Fitting a nanobody to the helical face of HPr

The site on the phosphocarrier protein HPr poses a problem of mixed chemistry. It is built mostly from helices, and it sets small polar side chains and a few hydrophobic ones among charges of both signs. A binder has to cover this surface while accommodating the polar and charged groups it buries.

The target sequence is: MSEATRTVTVASSSGLHARPASLFVQTVTASGHQVTIAKGDKSVNAASILGLLGLGVNTGDEVVLTVSGDDAETTADSLVEFLTTDHDVA

The starting nanobody is: QVQLQESGGGLVQAGGSLRLSCAVSGSIFSRSTMGWYRQAPGKQREFVASIFIHGVARYRDSVKGRFTISRDNAKNTVYLQMNSLKPEDTAVYYCNARVRDSSRRYGFEDYWGQGTQVTVSS

This is the structural model for those sequences.
């Protein structure tokens, strides 16, 4: 069982709210990995839309991802790409 | 060596459909976000659609509902189903593979195909 940790600055103009939050949760769920996202002292299950919204992640905030399971590095890299993509740009 | 080969372009009347394919040689497909971009003459290349490694897709607003990106990881192939085509969809369509460059904290490497022409006549 492997674990990957990534520190990433959120680039999406809406942060992790509304559509970006929904897409992030879908990506985490589709990966089949256990994923934790943390901001400061707060840590939540990244597959929980309510937990994610309660974390209050804004543009420019730094978050820490922790991904557990086989091939966790690949999923972690994909989630970093997600968080550094501005999903609000048309 | 990584190579991306697009196919499926052509001439179609407005309202018609085309399906683009992009086959990826090499070992990067399973780690890559796959994408489609397009470029019309005299214009900058623009994003059309992308699909993350676990199947979540994003679309340019003007194609949402008309275009569907999908990936077949067993065949190392990404597809773009284009329905309800309009003359403004006329462009060269490029396949893109984006993979993590682990030598950089937030670095990614992009690979591009040669492009396939899509022409939509009115």
């Amino acid at each position: 069982m492997s674990e990957a940790t990534r520190t990433v600055t959120v680039a999406s103009s809406s942060g992790l709210h509304a559509r970006p939050a929904s897409l992030f949760v879908q990506t985490v769920t589709a990966s089949g990995h256990q994923v934790t996202i943390a901001k400061g002292d707060k840590s939540v299950n990244a597959a929980s839309i309510l937990g994610l919204l309660g974390l209050g992640v804004n543009t420019g905030d730094e978050v820490v991802l922790t991904v557990s399971g086989d091939d966790a590095e690949t999923t972690a890299d994909s989630l970093v790409e997600f968080l550094t993509t501005d999903h609000d740009v048309a | 060596q990584v190579q991306l080969q697009e196919s499926g372009g052509g001439l179609v009347q407005a309202g018609g459909s085309l399906r683009l394919s992009c086959a990826v040689s090499g070992s990067i497909f399973s780690r890559s976000t796959m994408g489609w971009y397009r470029q019309a003459p005299g214009k900058q290349r623009e994003f059309v659609a992308s699909i993350f490694i676990h199947g979540v897709a994003r679309y340019r607003d003007s194609v949402k509902g008309r275009f569907t990106i999908s990936r077949d990881n067993a065949k190392n192939t990404v597809y773009l189903q284009m329905n309800s085509l309009k003359p403004e969809d006329t462009a060269v369509y490029y396949c893109n593979a984006r993979v993590r460059d682990s030598s950089r904290r937030y670095g990614f490497e992009d690979y591009w195909g040669q492009g396939t022409q899509v022409t939509v006549s009115s």

Residues are numbered sequentially along each chain, not by an antibody convention. All the structures and binding effects described here are computed predictions, not laboratory measurements.

At the start, the binder's CDR2 loop reaches the target's Gln26, Thr27, Ala30, Ser31, Thr74, Thr75, Ser78, Phe82 and His87. CDR1 hydrogen bonds to the target's Glu81, and CDR3 meets Asp77, Val80, Glu81 and the stretch from Thr7 to Thr9. Each step mutates the running best, beginning with this design, and mutations always refer to the binder.

The first step is F52L, in CDR2, where the binder's Phe52 packs against the target's Phe82. The predicted effect is a looser hold on the target. Leu52 lies against the target's Thr27 instead, which probably does not repay the lost contact between aromatic rings. The starting design stays.

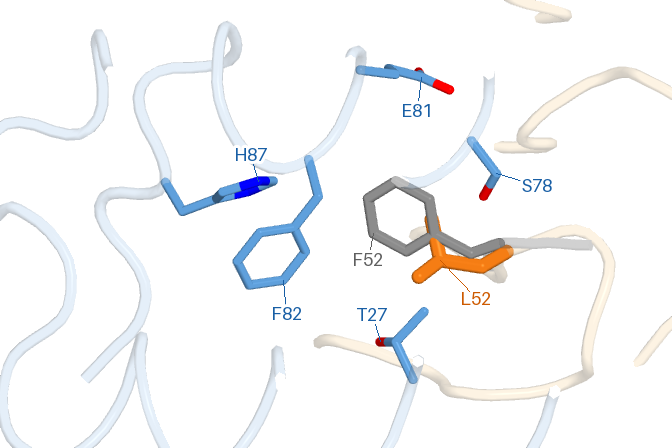
F52L near the target's Thr27 and Phe82, with the old side chain gray, the new one orange and target residues blue. These views use one predicted model apiece and draw its polar contacts as dashes; the discussion ignores those that don't recur across predictions.

Next comes F52N+H54F. Phe52 again starts against the target's Phe82, while His54, also in CDR2, rests on the target's Ala30, Ser31 and Thr75 and hydrogen bonds to Thr75. Of the two designs, the better predicted binder is the variant. Asn52 hydrogen bonds to the target's Thr27, and Phe54 covers the histidine's old patch plus Thr27, though without the hydrogen bond. A broad ring over small side chains, with a polar partner for the threonine, seems a good match, but the credit cannot be divided. Both mutations are carried forward.

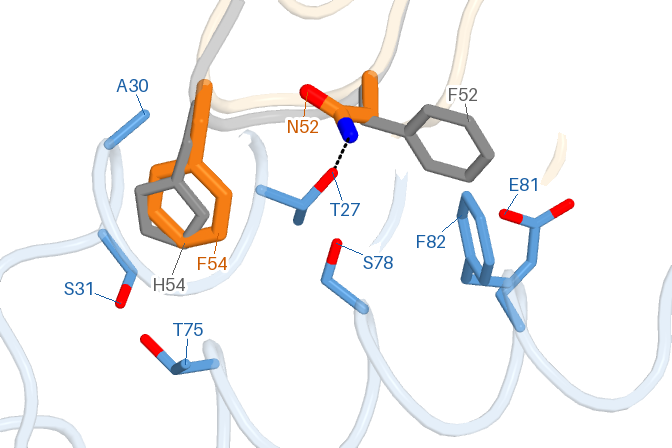
F52N+H54F among the target's Thr27, Ala30, Ser31, Thr75 and Phe82.

N52S changes the residue that now hydrogen bonds to the target's Thr27. If the binder takes it on, its engagement will likely be impaired. Ser52 finds no stable partner, presumably because it is too short, and the binder's Arg58 loses a hydrogen bond to the target's His87. Asn52 is kept.

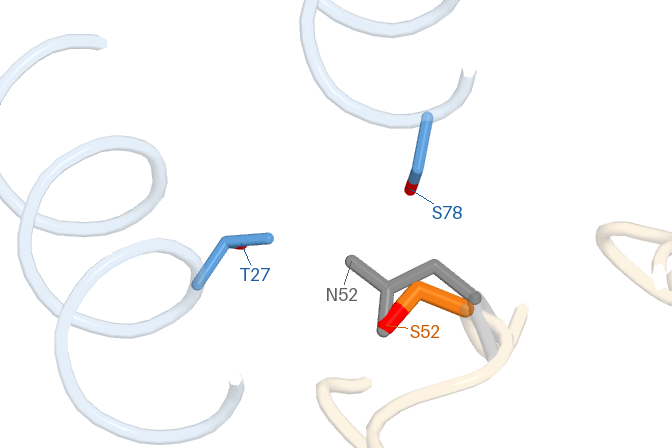
N52S beside the target's Thr27 and Ser78.

Y59A removes a CDR2 ring that only grazes the target's Ala90. The mutation appears inconsequential for predicted binding. Ala59 makes no lasting contact, suggesting that the tyrosine contributes little to the interface. The running best is unchanged.

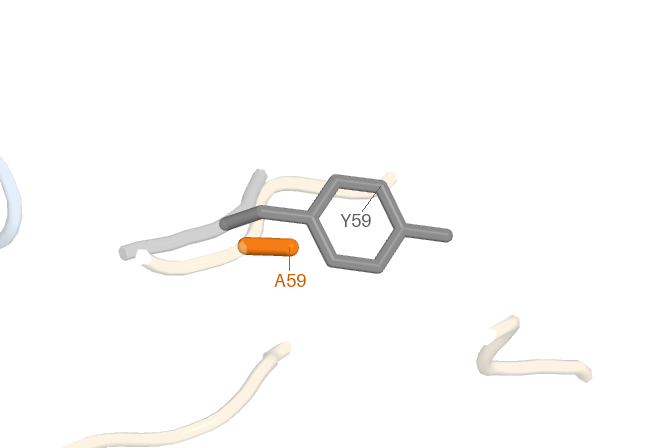
Y59A, with no target residue close enough to draw.

I53S alters the CDR2 residue that packs against the target's Ser78. This binder is predicted to bind more weakly than the running best. Ser53 hardly reaches Ser78, and the hydrogen bond from the binder's Arg58 to the target's His87 disappears. The isoleucine probably fills space that serine leaves empty, and it stays.

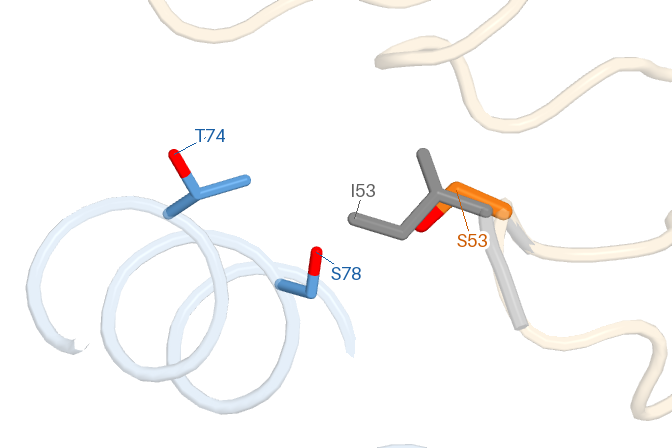
I53S near the target's Thr74 and Ser78.

T33V+F54L changes CDR1's Thr33, which hydrogen bonds to the target's Glu81, and Phe54, which covers the target's Thr27, Ala30, Ser31 and Thr75. The variant shows greatly reduced binding in the model. Val33 touches Glu81 but has no hydroxyl to offer it, and Leu54 keeps only Thr27 and Ser31. Either loss could be responsible, and neither mutation is kept.

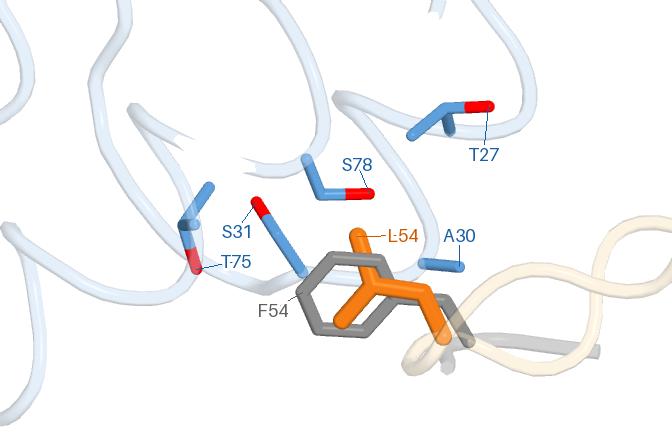
F54L beside the target's Thr27, Ala30, Ser31 and Thr75.

Y59W enlarges the ring that brushes the target's Ala90. The predicted hold is neither tighter nor looser. Trp59 makes a hydrogen bond involving backbone with the target's Arg19, while the binder's Phe47 loses contact with Ala90. These peripheral changes may cancel or simply matter little. Tyr59 remains.

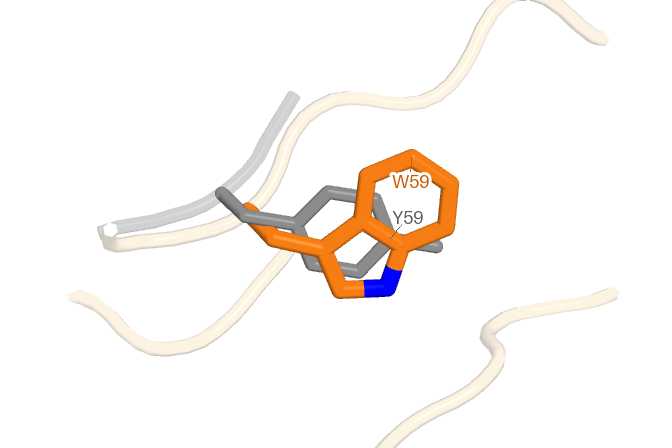
Y59W, with no target residue within drawing range.

R100H is in CDR3, where Arg100 forms a salt bridge with the target's Asp77 but also sits near the target's positively charged Arg6. Between this variant and the running best, the prediction favors the variant. His100 packs against Asp77 and Val80. The binder's Arg98 gains a hydrogen bond to the target's Thr85, and its Phe108 reaches Thr84. A compact, mostly neutral ring probably relieves repulsion from Arg6, a reminder to judge a salt bridge together with its neighbors. His100 is carried forward.

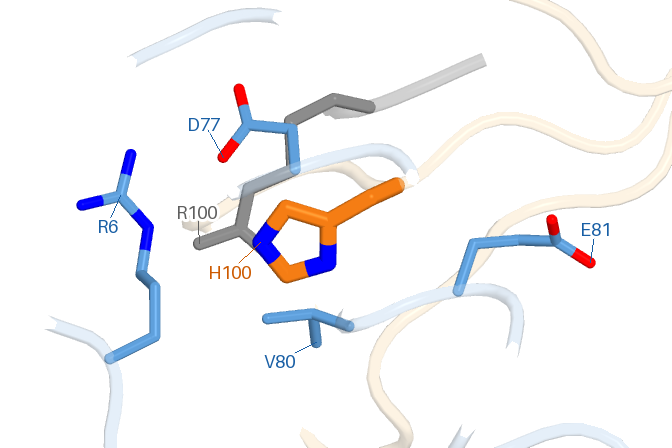
R100H among the target's Arg6, Asp77, Val80 and Glu81.

R98S+H100Y changes two CDR3 residues. Arg98 lies against the target's Glu81 and hydrogen bonds to Thr85, and His100 rests on the target's Asp77 and Val80. With this pair, engagement will likely be severely impaired. The model cannot place the binder reliably, so there are no new contacts to read. Losing a positive charge beside Glu81 could hurt, as could the larger ring at 100. Both are discarded.

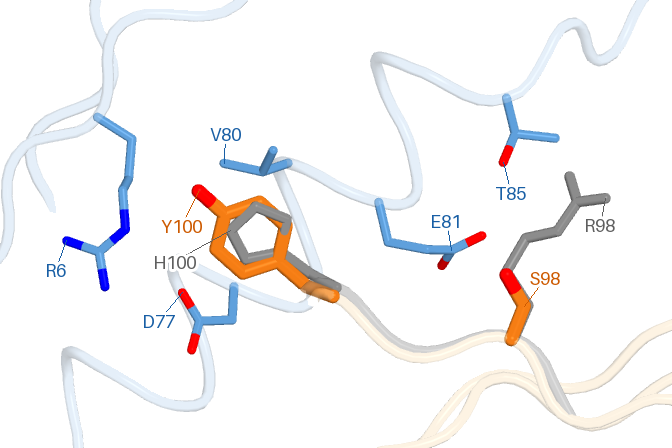
R98S+H100Y laid onto the earlier design's pose, near the target's Asp77, Val80, Glu81 and Thr85.

N52L swaps the amide that hydrogen bonds to the target's Thr27 for a hydrocarbon of similar size. It appears highly detrimental to predicted binding, and no dependable arrangement of the complex emerges. Taken with the serine result, this suggests that the position needs both reach and polarity in this design. Asn52 stays.

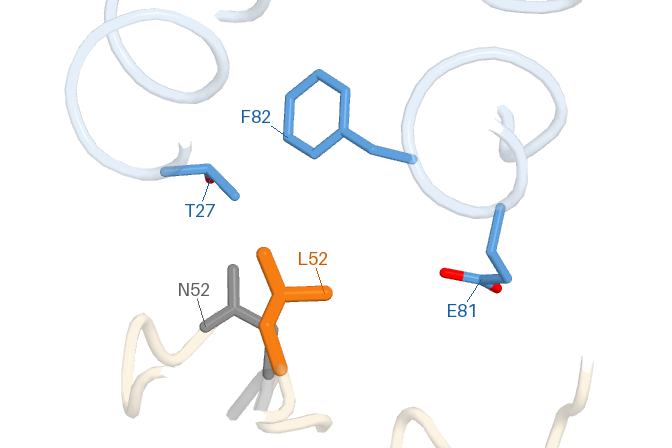
N52L near the target's Thr27, Glu81 and Phe82.

F54E puts a carboxylate in place of the ring covering the target's Thr27, Ala30, Ser31 and Thr75. This binder is expected to bind much more weakly than the running best. Its placement becomes uncertain. Burying a charge on an uncharged patch is probably costly, since nothing there compensates for the water it sheds. Phe54 is retained.

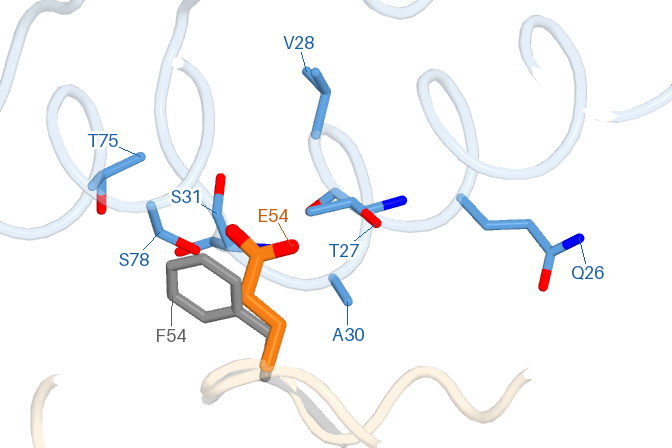
F54E laid onto the earlier design's pose, near the target's Thr27, Ala30, Ser31 and Thr75.

F54H returns the original residue to that same patch, again replacing the phenylalanine. The variant shows sharply reduced predicted binding, with no trustworthy model of the complex. Histidine did sit here in the starting design, but alongside Phe52. With Asn52, the loop may depend on the larger, more hydrophobic ring at 54, which is kept.

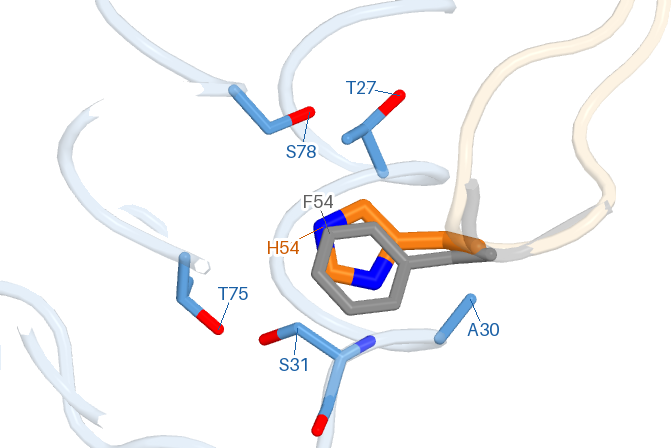
F54H laid onto the earlier design's pose, by the target's Thr27, Ala30, Ser31 and Thr75.

R58E reverses a charge in CDR2. Arg58 packs against the target's Leu23 and His87 and hydrogen bonds to both the side chain and backbone of His87. The predicted effect is a tighter hold. Glu58 still touches Leu23 and hydrogen bonds to His87, and now forms a salt bridge with the target's Arg19. The binder's His100 also reaches Glu81, and its Phe108 reaches Thr85. Turning a like charge near Arg19 into an opposite one is the likely benefit. Glu58 joins the running best.

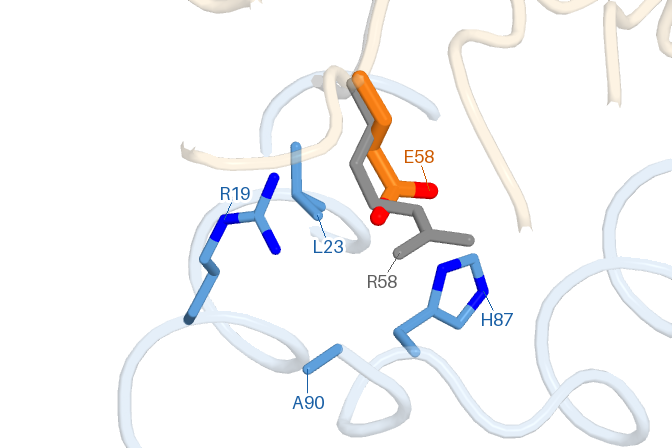
R58E among the target's Arg19, Leu23, His87 and Ala90.

R98D reverses the charge of the residue that lies against the target's Glu81 and hydrogen bonds to Thr85. Here the better predicted binder is the running best, by a wide margin. The variant has no well-defined position on the target. Aspartate would probably repel Glu81 and fall short of Thr85, so Arg98 stays.

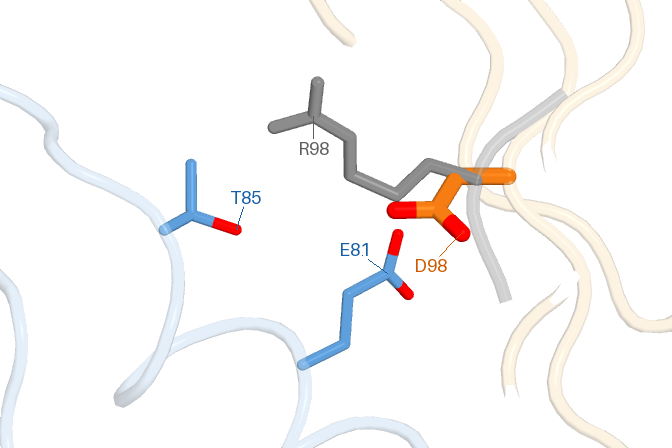
R98D beside the target's Glu81 and Thr85.

F54L now comes alone, replacing the ring over the target's Thr27, Ala30, Ser31 and Thr75. With it, engagement will likely be badly impaired. The model settles on no convincing complex. Leucine is hydrophobic too, so the patch seems to call for phenylalanine's broad, flat shape as well. This mutation could account for the earlier T33V+F54L result, leaving the effect of valine unknown. Phe54 remains.

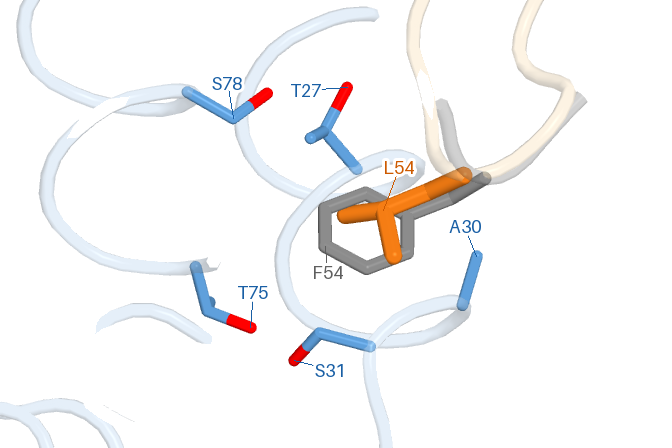
F54L near the target's Thr27, Ala30, Ser31 and Thr75.

E58L+H100R changes Glu58, which pairs with the target's Arg19 and touches Leu23 and His87, and His100, which lies on the target's Asp77, Val80 and Glu81. The combination appears strongly detrimental to predicted binding. Leu58 only skims Leu23 and His87, although the binder's Asp61 takes up a salt bridge with Arg19. Arg100 regains its bridge to Asp77 along with its closeness to Arg6, and the binder's Phe108 shifts from Thr84 and Thr85 to Val80 and Glu81. Both mutations plausibly contribute, and neither is kept.

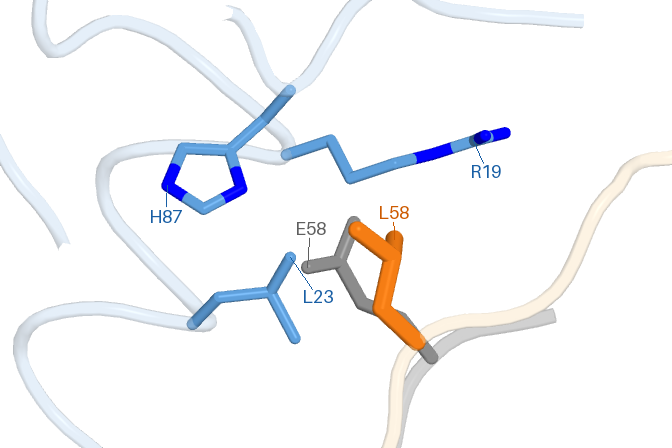
E58L near the target's Arg19, Leu23 and His87.

Y59F removes the hydroxyl from a residue that now just grazes the target's Arg19. This binder is predicted to bind about as strongly as the running best. Phe59 shows a hydrogen bond with Arg19 through backbone, which needs no particular side chain. Tyr59 is left in place.

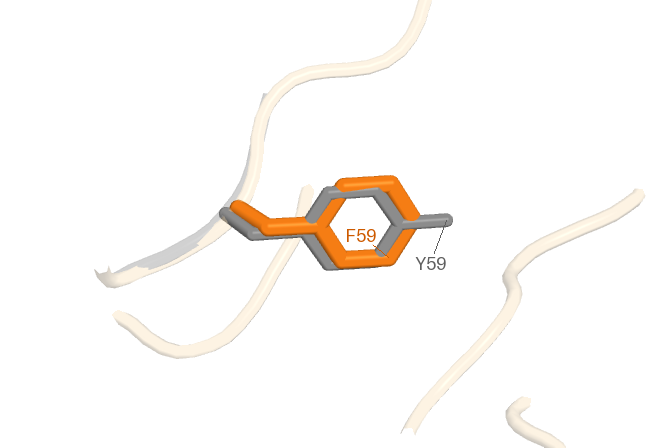
Y59F, with no target residue near enough to show.

T33H brings a ring to the CDR1 position whose threonine hydrogen bonds to the target's Glu81. The variant shows far weaker binding in the model. His33 keeps that hydrogen bond and packs against Glu81, so its own contacts do not explain the drop. However, the binder's Arg98 loses the target's Thr85, and its His100 loses Val80 and Glu81. The bulkier residue may be displacing CDR3. Thr33 stays.

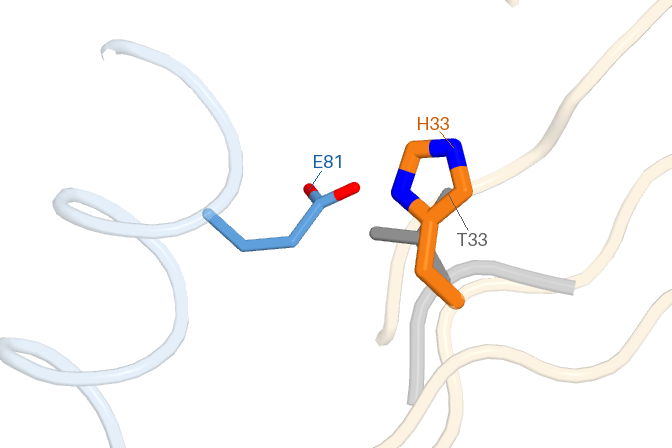
T33H beside the target's Glu81.

F108Y adds a hydroxyl to the CDR3 ring resting on the target's Thr84 and Thr85. The predicted hold is essentially the same. Tyr108 packs against the same residues, and its hydroxyl apparently adds nothing. Phe108 is retained.

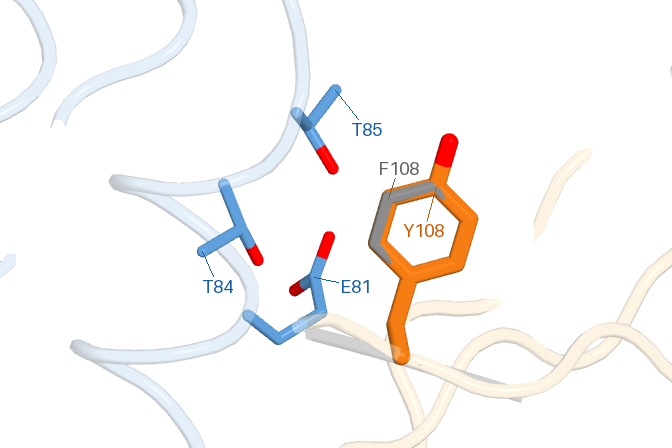
F108Y near the target's Glu81, Thr84 and Thr85.

The best design overall carries F52N+H54F+R58E+R100H. It is predicted to bind far better than the starting nanobody, and its interface is modelled with confidence.

Its sequence is: QVQLQESGGGLVQAGGSLRLSCAVSGSIFSRSTMGWYRQAPGKQREFVASINIFGVAEYRDSVKGRFTISRDNAKNTVYLQMNSLKPEDTAVYYCNARVHDSSRRYGFEDYWGQGTQVTVSS

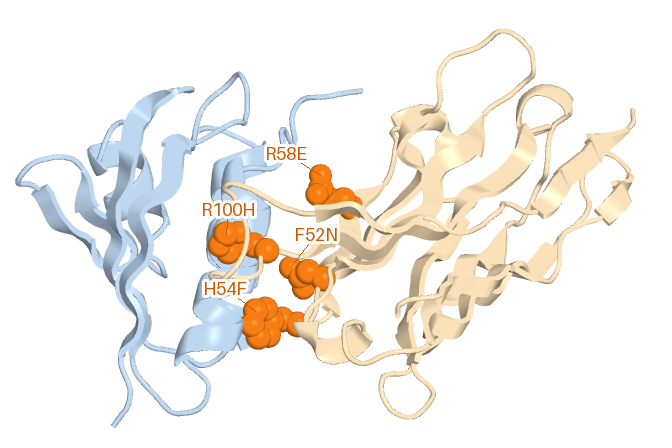
The final complex, with the target pale blue, the binder pale orange and side chains that differ from the start as orange spheres.

In CDR2, the predictions favor phenylalanine at 54 over the target's Thr27, Ala30, Ser31 and Thr75, paired with asparagine at 52 to hydrogen bond to Thr27. They favor hydrophobic bulk at 53 against the target's Ser78, and glutamate at 58 to meet its Arg19 and His87. Around the target's Glu81, they favor a small residue such as threonine at 33, arginine at 98 reaching to Thr85, and histidine at 100 lying across Asp77 and Val80. Position 108 accepts either phenylalanine or tyrosine against the target's Thr84 and Thr85, and 59 tolerates every substitution tried.

The predictions argue against leucine or serine at 52, serine at 53, and a smaller or charged replacement for Phe54. They also disfavor a bulky ring at 33, an acid at 98 facing the target's Glu81, and arginine at 58 or 100, near the target's own Arg19 and Arg6.